# Nanobody design against the helical surface of Nannocystis FliJ

One valine stood out on the target, the flagellar protein FliJ from Nannocystis: a small hydrophobic side chain on a helix, with a lysine about one turn away on either side. The binder facing it was a nanobody (VHH) of 112 residues.

Target sequence, possibly one domain of the protein: MDPKQQALQFYQSLGAADELSRKLLTRAAQVQRGRAAALQRRIDDLDKGGTPKEELAKLEAEMERRKTLAGNYDKLESVIGKAITLRAQLDEQKFK

Starting nanobody: EVQLVESGGGLVQAGGSLRLSCVASGITIRNLLLAWYRQPPGNERDWVATILVGIIEYADSVKGRFTVSRDNAKNTLYLQMNSLEPEDTATYYCWDFGRFIWGQGTLVTVSS

Here is the predicted structure of the unmutated complex.
């Protein structure tokens, strides 16, 4: 492949990585943390009511899945941020 | 036309290993922003790993067990999966951030 065309493909690959994408991922993480918090409150209420630990385990597993998903969204947001930084460096260099 | 084709999925016992491949056509994968995602049965697609020039990031649940690499000569993105757990059961997809395309997916089933 022509080196100029290859550089253009690389630059275009960064085009989907933008600040809107970062904001959406941050928002998605917040939503998952909110859902996990709601599950924690439900678990606490059911535990006070004497619900057996084995029955609570499904809710606890779902809560942890939500927390893990939130963490994953934060990590992806970080990668997008690094990609935006790289694109800004390439823009300053004018595809040198 | 740009296409991504995943392969290498299958049935494996817990603790086992698999290597997934994502072969690209119509585009050279060198220096592209690519990712692996997975969709467990009945659940949403979850991010697994992302690779960019000099940057590789993993989801916490797979870090230390999974490794992403690319082979530019074969135009292929790899996912090496070690110490597999039943929770890793999912259809695995590769993703191209620049063109917003998925492959068709490859099913990984990890049995107890």

Numbering runs sequentially along each chain and follows no antibody scheme. All structures and outcomes here are model-based predictions, and none was tested experimentally.

That valine was target V79, and the lysines were K75 and K82. In the starting model, binder T50 and E57 in CDR2 rested against the valine, while binder D60 and E57 formed salt bridges with target K75 and K82, respectively. CDR1 lay along target Q9, F10 and S13, and CDR3 reached target A16 and I80. Each variant was made from the best design so far, called the working design, and compared with it.

## CDR1 and CDR3 near the target's N-terminus

Relative to the starting design, L33→F weakened the predicted association with the target. Binder L33, in CDR1, had formed a backbone hydrogen bond to target S13. With phenylalanine there, the complex could not be modelled reliably. A backbone bond does not require a particular side chain, so the larger, rigid ring may simply have been hard to accommodate. The leucine stayed.

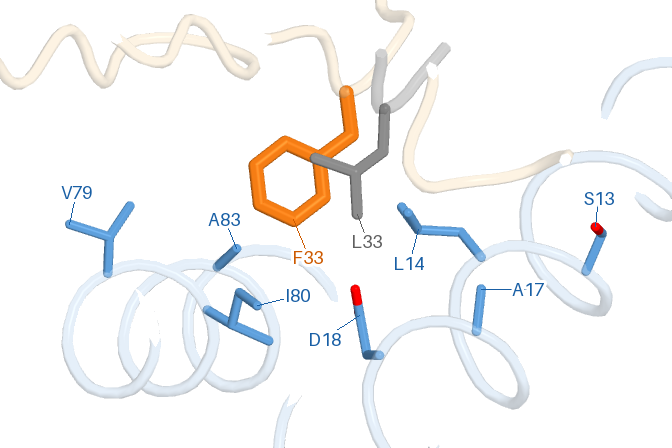
L33→F near target S13, L14, A17 and I80, with the old side chain in gray, the new one in orange and target residues in blue. In every panel, a dashed line is a polar contact in that particular model; the text follows the consensus of the predictions, so the two can differ.

With F100→R, predicted binding to the target got better. The binder's CDR3 phenylalanine had leaned against target A16, and the arginine did the same, so the contacts did not explain the gain. Arginine keeps a long aliphatic stem while adding a charged tip that can donate hydrogen bonds, which may suit a partly polar surface. This variant became the working design.

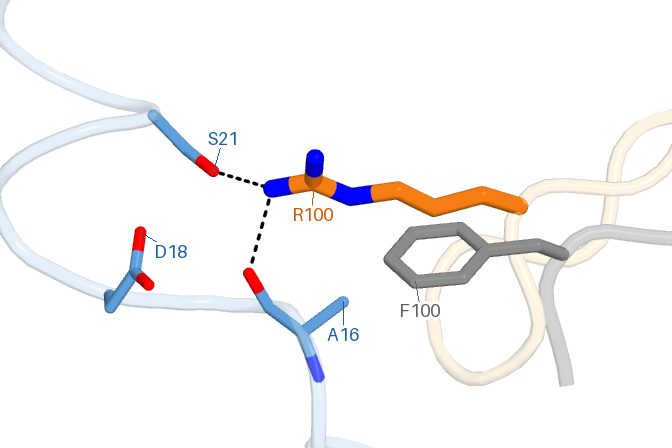
F100→R beside target A16, D18 and S21.

## CDR2 and the helix carrying target V79

Binding was next computed for L52→Y, which hurt it. In the working design, binder L52 in CDR2 touched target F10, and the tyrosine variant gave no dependable placement of the nanobody. The bigger side chain may not have fitted with the neighbouring residues as they then were. The mutation was set aside.

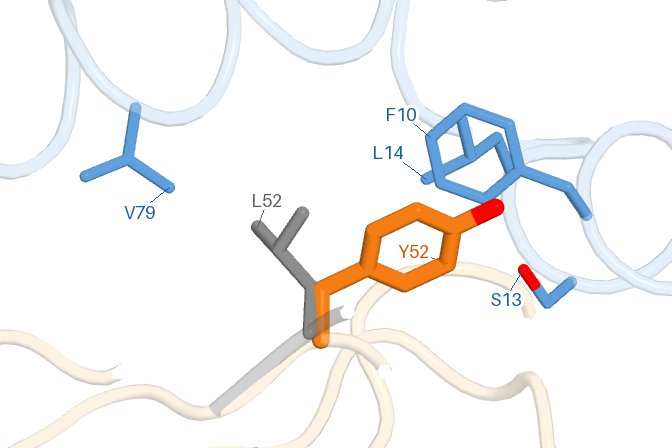
L52→Y near target F10, S13, L14 and V79, with the variant laid onto the earlier design's pose.

Compared with the working design, L52→A left the predicted association about the same. The alanine lost the leucine's contact with target F10 and found no steady partner of its own. Elsewhere, binder D46 picked up target N72 and binder I55 picked up target A83. Either the leucine had contributed little or the new contacts made up for it. The working design kept L52.

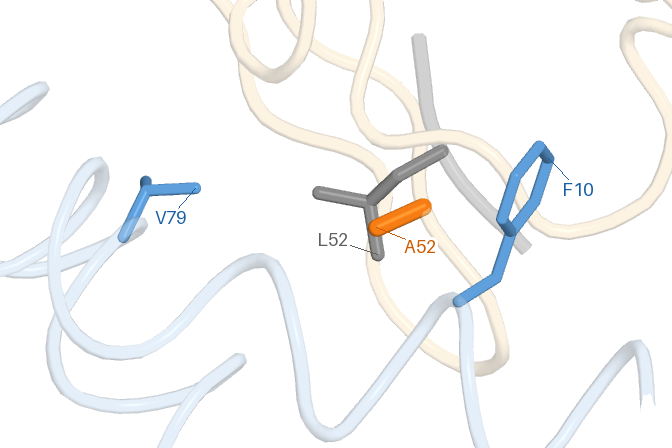
L52→A with target F10 and V79.

When it came to T50→V/L52→Y, modelled binding improved, and the nanobody shifted on the target. Binder T50 had touched only target V79, whereas the valine also reached target L76. Replacing a hydroxyl with a methyl keeps the branched shape and plausibly suited these hydrophobic partners. Position 52 left target F10, and its tyrosine settled against target A83, L86 and R87, hydrogen bonding to the arginine.

In the new pose, binder L33 met target I80 and A83, the backbone of binder R45 hydrogen bonded to target Y73, and binder L32 let go of target S13. Since the tyrosine alone had been unfavorable, its value apparently depended on position 50 or on the shift. The valine was never tried alone, so the credit could not be divided. Both mutations were carried forward.

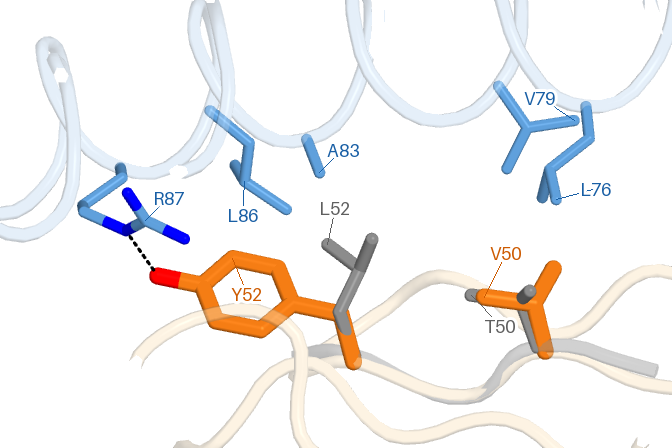
T50→V/L52→Y among target L76, V79, A83, L86 and R87, with the old binder laid onto the new pose.

Evaluation of E57→W showed that it helped predicted binding. By this stage the CDR2 glutamate touched only target V79, without its original salt bridge. The tryptophan covered both target V79 and A83, one helical turn apart, and a broad ring probably buried these small nonpolar side chains better than a carboxylate could. The gain came even though binder L33 lost target I80, binder V50 lost target L76 and binder Y52 lost target A83. W57 joined the working design.

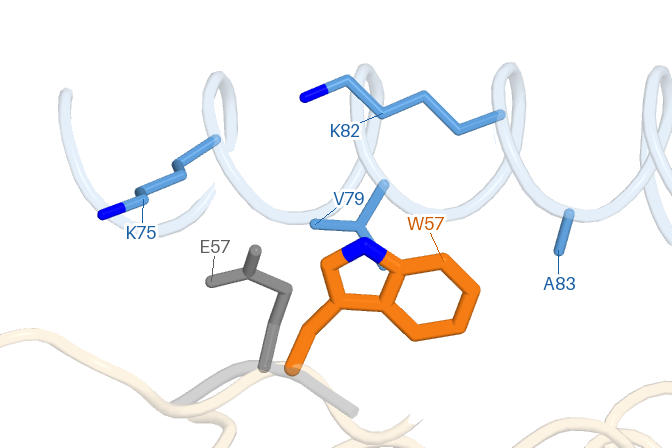
E57→W alongside target K75, V79, K82 and A83.

Relative to that design, L33→N/V50→L greatly weakened the predicted association. Binder position 33 gave up target A83 and only grazed target L14, while position 50 moved from target V79 to L76. Binder Y52 exchanged target L86 and R87 for I80 and a hydrogen bond to D18. Binder Y37 lost target L76, though binder N43 gained a hydrogen bond to target R65.

A polar amide at 33 or a longer side chain at 50 could each have disturbed the hydrophobic fit, and the pair did not reveal which mattered more. Neither was kept.

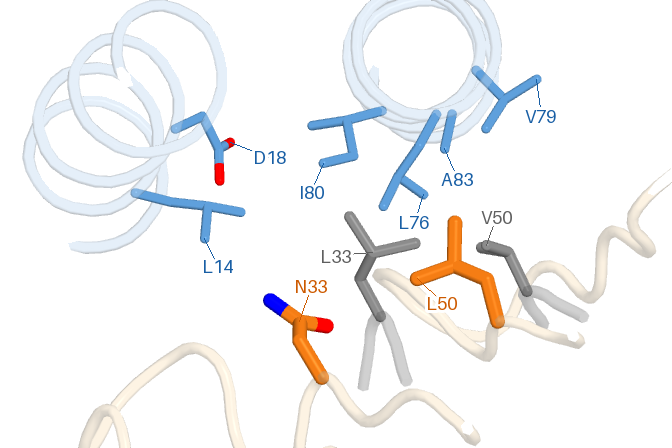
L33→N/V50→L among target L14, D18, L76, V79, I80 and A83.

## CDR2 and CDR3 across the helical face

With W57→D/R100→G, predicted binding got far worse. Binder W57 had covered target V79 and A83. Binder R100, in the current pose, lay against target A17 and L20 and hydrogen bonded to the backbone of A17 and to S21. Once both large side chains were gone, no trustworthy complex emerged. The loss of nonpolar cover and hydrogen bonds together was a likely cause, and the variant was dropped.

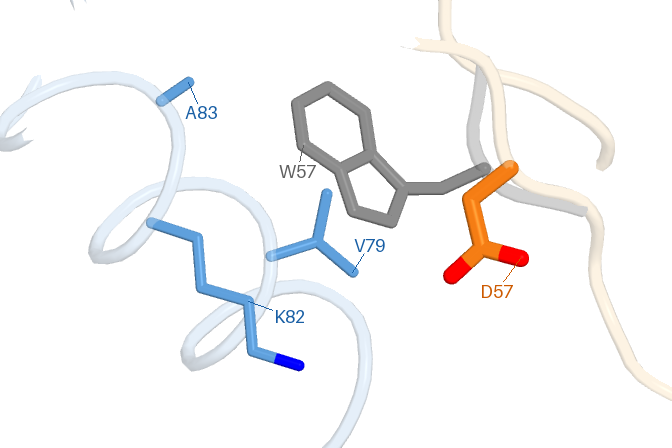
W57→D near target V79, K82 and A83, with the variant laid onto the earlier design's pose.

Binding was modelled for Y52→V, which reduced it. The tyrosine had lain against target L86 and R87, and the valine touched A83 and R87 instead. Binder R100 lost its hold on target L20 and its hydrogen bond to the A17 backbone. Binder L33 and V53 gained contacts with target D18 and L90, respectively, but binder R30 came close to the like-charged target K94. In this pose, the tyrosine's reach seemed to help seat the whole nanobody, and it was retained.

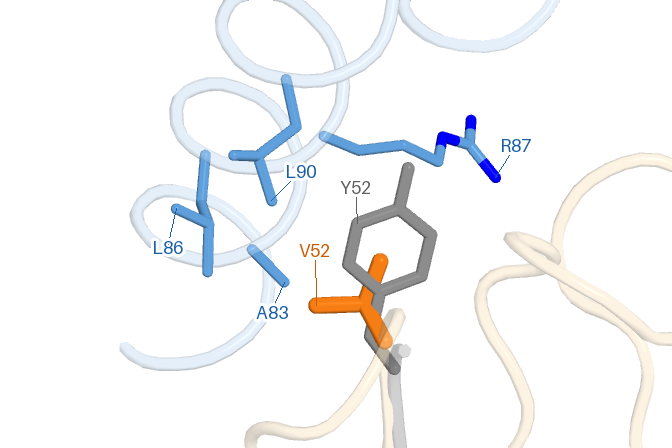
Y52→V beside target A83, L86, R87 and L90.

Against the working design, Y52→I/R100→F sharply weakened the predicted association, and the nanobody's position became uncertain. The pair removed the ring that met target L86 and R87, along with the arginine that bonded to target A17 and S21. The result agreed with the earlier preferences for tyrosine over valine and arginine over phenylalanine, although it isolated neither mutation. Both were discarded.

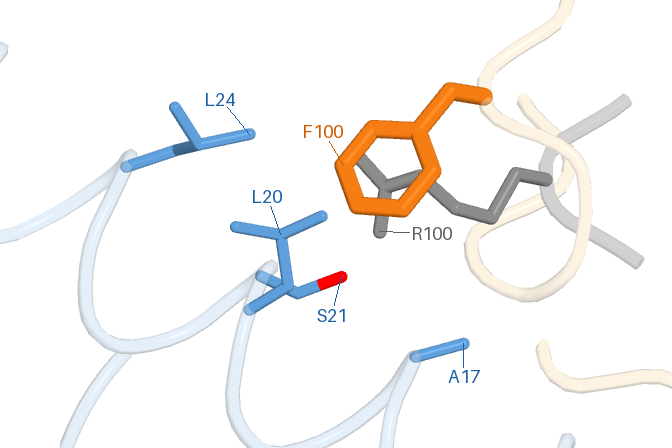
R100→F near target A17, L20, S21 and L24.

For Y58→L, computed binding stayed about where it was. Binder Y58, in CDR2, had made a backbone hydrogen bond to target K75 in the starting model, but it had no steady target contact in the working design. Neither did the leucine, which probably explained the indifference. Y58 was left in place.

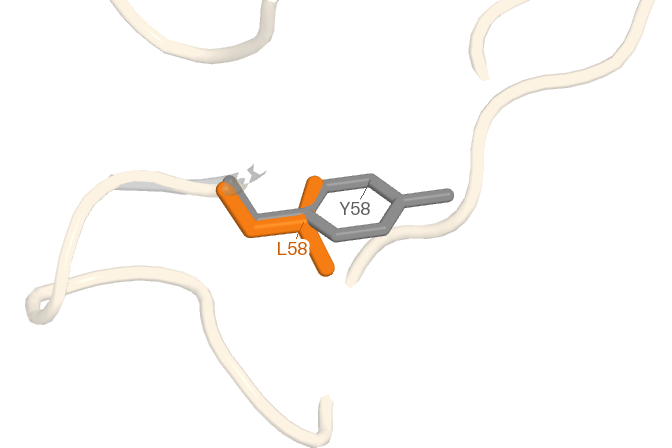
Y58→L, with no target residue close enough to be drawn.

Binding was computed for R100→L, which hurt it badly. The leucine still touched target L20, but it lost the contact with target A17 and the hydrogen bonds to that residue's backbone and to S21. A new contact between binder R99 and target F10 did not compensate. As a single mutation, this suggested that hydrophobic bulk was insufficient at binder position 100 and that the arginine's reach and polar tip mattered. R100 stayed.

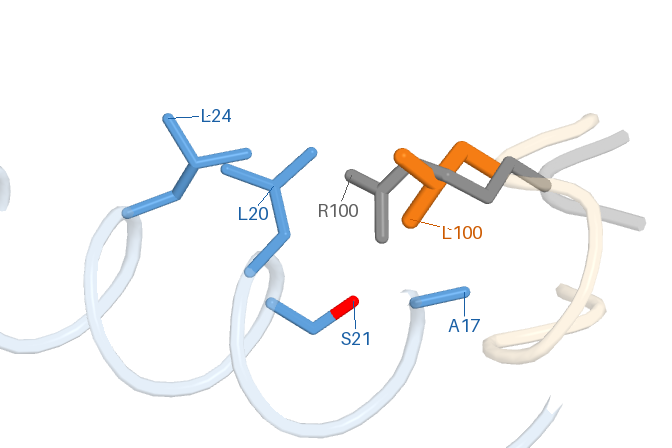
R100→L with target A17, L20, S21 and L24.

## The hydrophobic patch around target V79 and I80

Relative to the working design, V50→I/W57→N left the predicted association much weaker. The isoleucine added target L76 to the valine's contact with V79, while the asparagine kept target V79 but lost the tryptophan's contact with A83. Binder Y37 also lost target L76, and binder R100 lost its hydrogen bond to the target A17 backbone. Crowding at 50, reduced cover at 57 or both may have been responsible. The pair was not adopted.

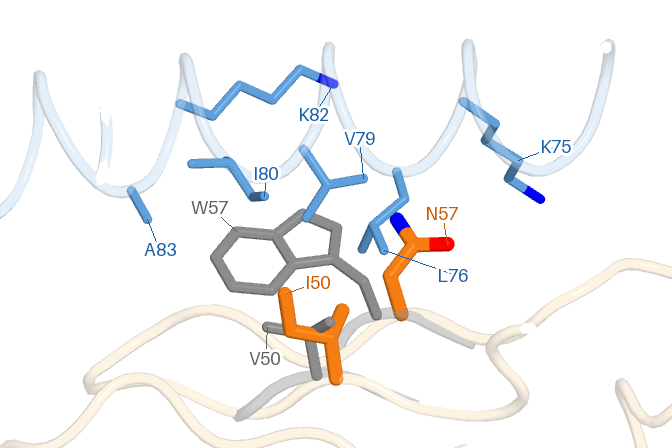
V50→I/W57→N among target K75, L76, V79, I80, K82 and A83.

When it came to W57→D alone, modelled binding fell steeply. The aspartate formed a salt bridge with target K75 and still touched V79, but it no longer reached A83. The contacts that binder L33, V50 and Y52 had lost when the tryptophan arrived all returned, while binder D46 lost target N72. An exposed salt bridge was apparently a poor trade for the ring's nonpolar cover, in line with the earlier advantage of tryptophan over glutamate. W57 remained.

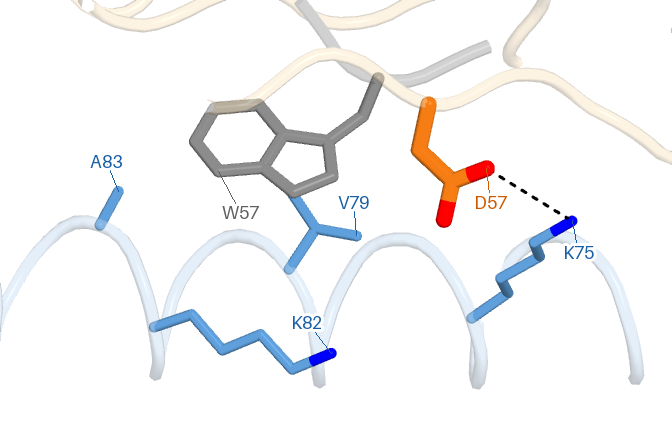
W57→D beside target K75, V79, K82 and A83.

Evaluation of F97→D showed that it severely hurt predicted binding. Binder F97, in CDR3, had bridged target S21 and I80, and with aspartate no reliable binding arrangement was found. The mutation replaced a ring with a short, charged group next to a hydrophobic residue, where shedding water would probably be costly. The phenylalanine was kept.

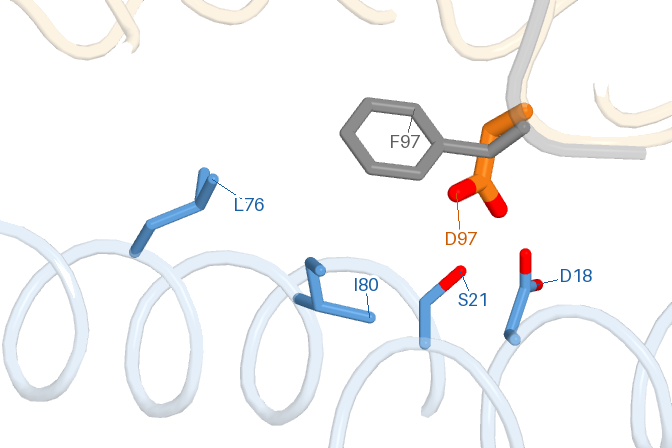
F97→D near target D18, S21, L76 and I80, with the variant laid onto the earlier design's pose.

Compared with the working design, V50→M greatly weakened the predicted association. The methionine kept the valine's contact with target V79 and extended to I80. Binder W47 gained target V79 but lost its hydrogen bond to the target N72 backbone, and the backbone of binder Y58 bonded to target K75. The longer side chain may have nudged the neighbouring framework out of place. Leucine and isoleucine had also been in poorer variants, but only methionine was tried alone. V50 stayed.

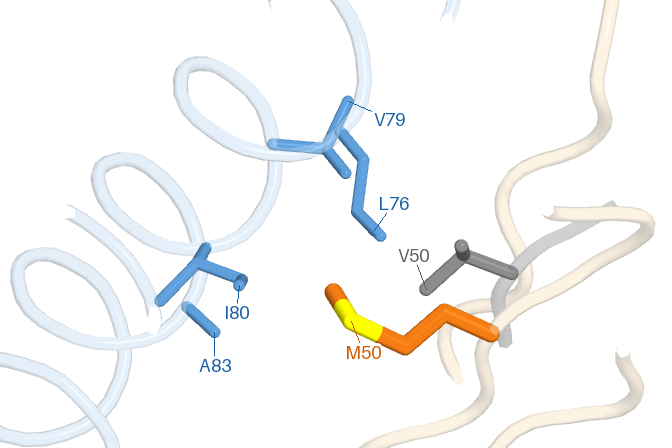
V50→M among target L76, V79, I80 and A83.

## The resulting complex

The best design overall carried T50→V/L52→Y/E57→W/R100, the last residue coming from F100→R. It was predicted to bind far better than the starting nanobody, and its interface was modelled with confidence.

Final nanobody: EVQLVESGGGLVQAGGSLRLSCVASGITIRNLLLAWYRQPPGNERDWVAVIYVGIIWYADSVKGRFTVSRDNAKNTLYLQMNSLEPEDTATYYCWDFGRRIWGQGTLVTVSS

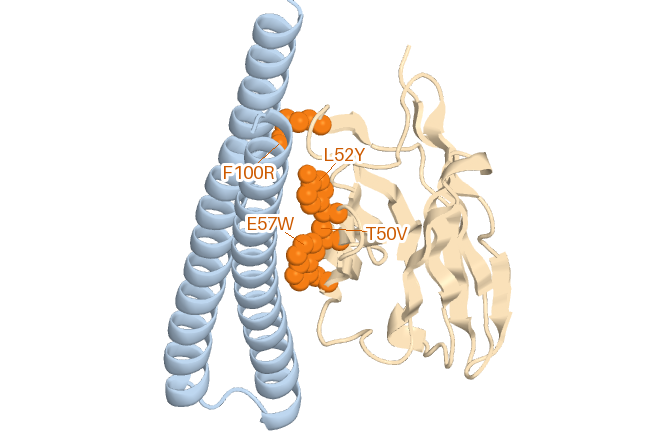
The whole final complex, with the target in pale blue, the binder in pale orange and the side chains that differ from the start as orange spheres.

## What the predictions favor on this target

The predictions favored covering the target's hydrophobic strip, from L76 through V79, I80 and A83 to L86, with side chains of well-matched size. That meant a compact valine at binder 50, a broad tryptophan at 57 and a phenylalanine at 97. Tyrosine at binder 52 was favored against target L86 and R87, but only alongside V50. Leucine at binder 33 fared better than the variants that replaced it. At binder 100, arginine was preferred, offering both nonpolar contact and hydrogen bonds around target A17, L20 and S21.

The framework also carried part of the modelled interface, though no variant tested it. Binder Y37 and W47 met target L76, and binder D46 and W47 hydrogen bonded to target N72. Binder E44 formed salt bridges with target R35, R65 and R66, as binder D60 did with target K75. Nearby, binder 58 tolerated leucine.

The predictions argued against acidic residues at binder 57 or 97, purely hydrophobic residues at 100, a longer side chain at 50 and a small one at 52 once V50 was present. Added contacts, even a new salt bridge, often accompanied weaker predicted binding, so the models favored preserving the fit across the whole site over gaining one more local interaction.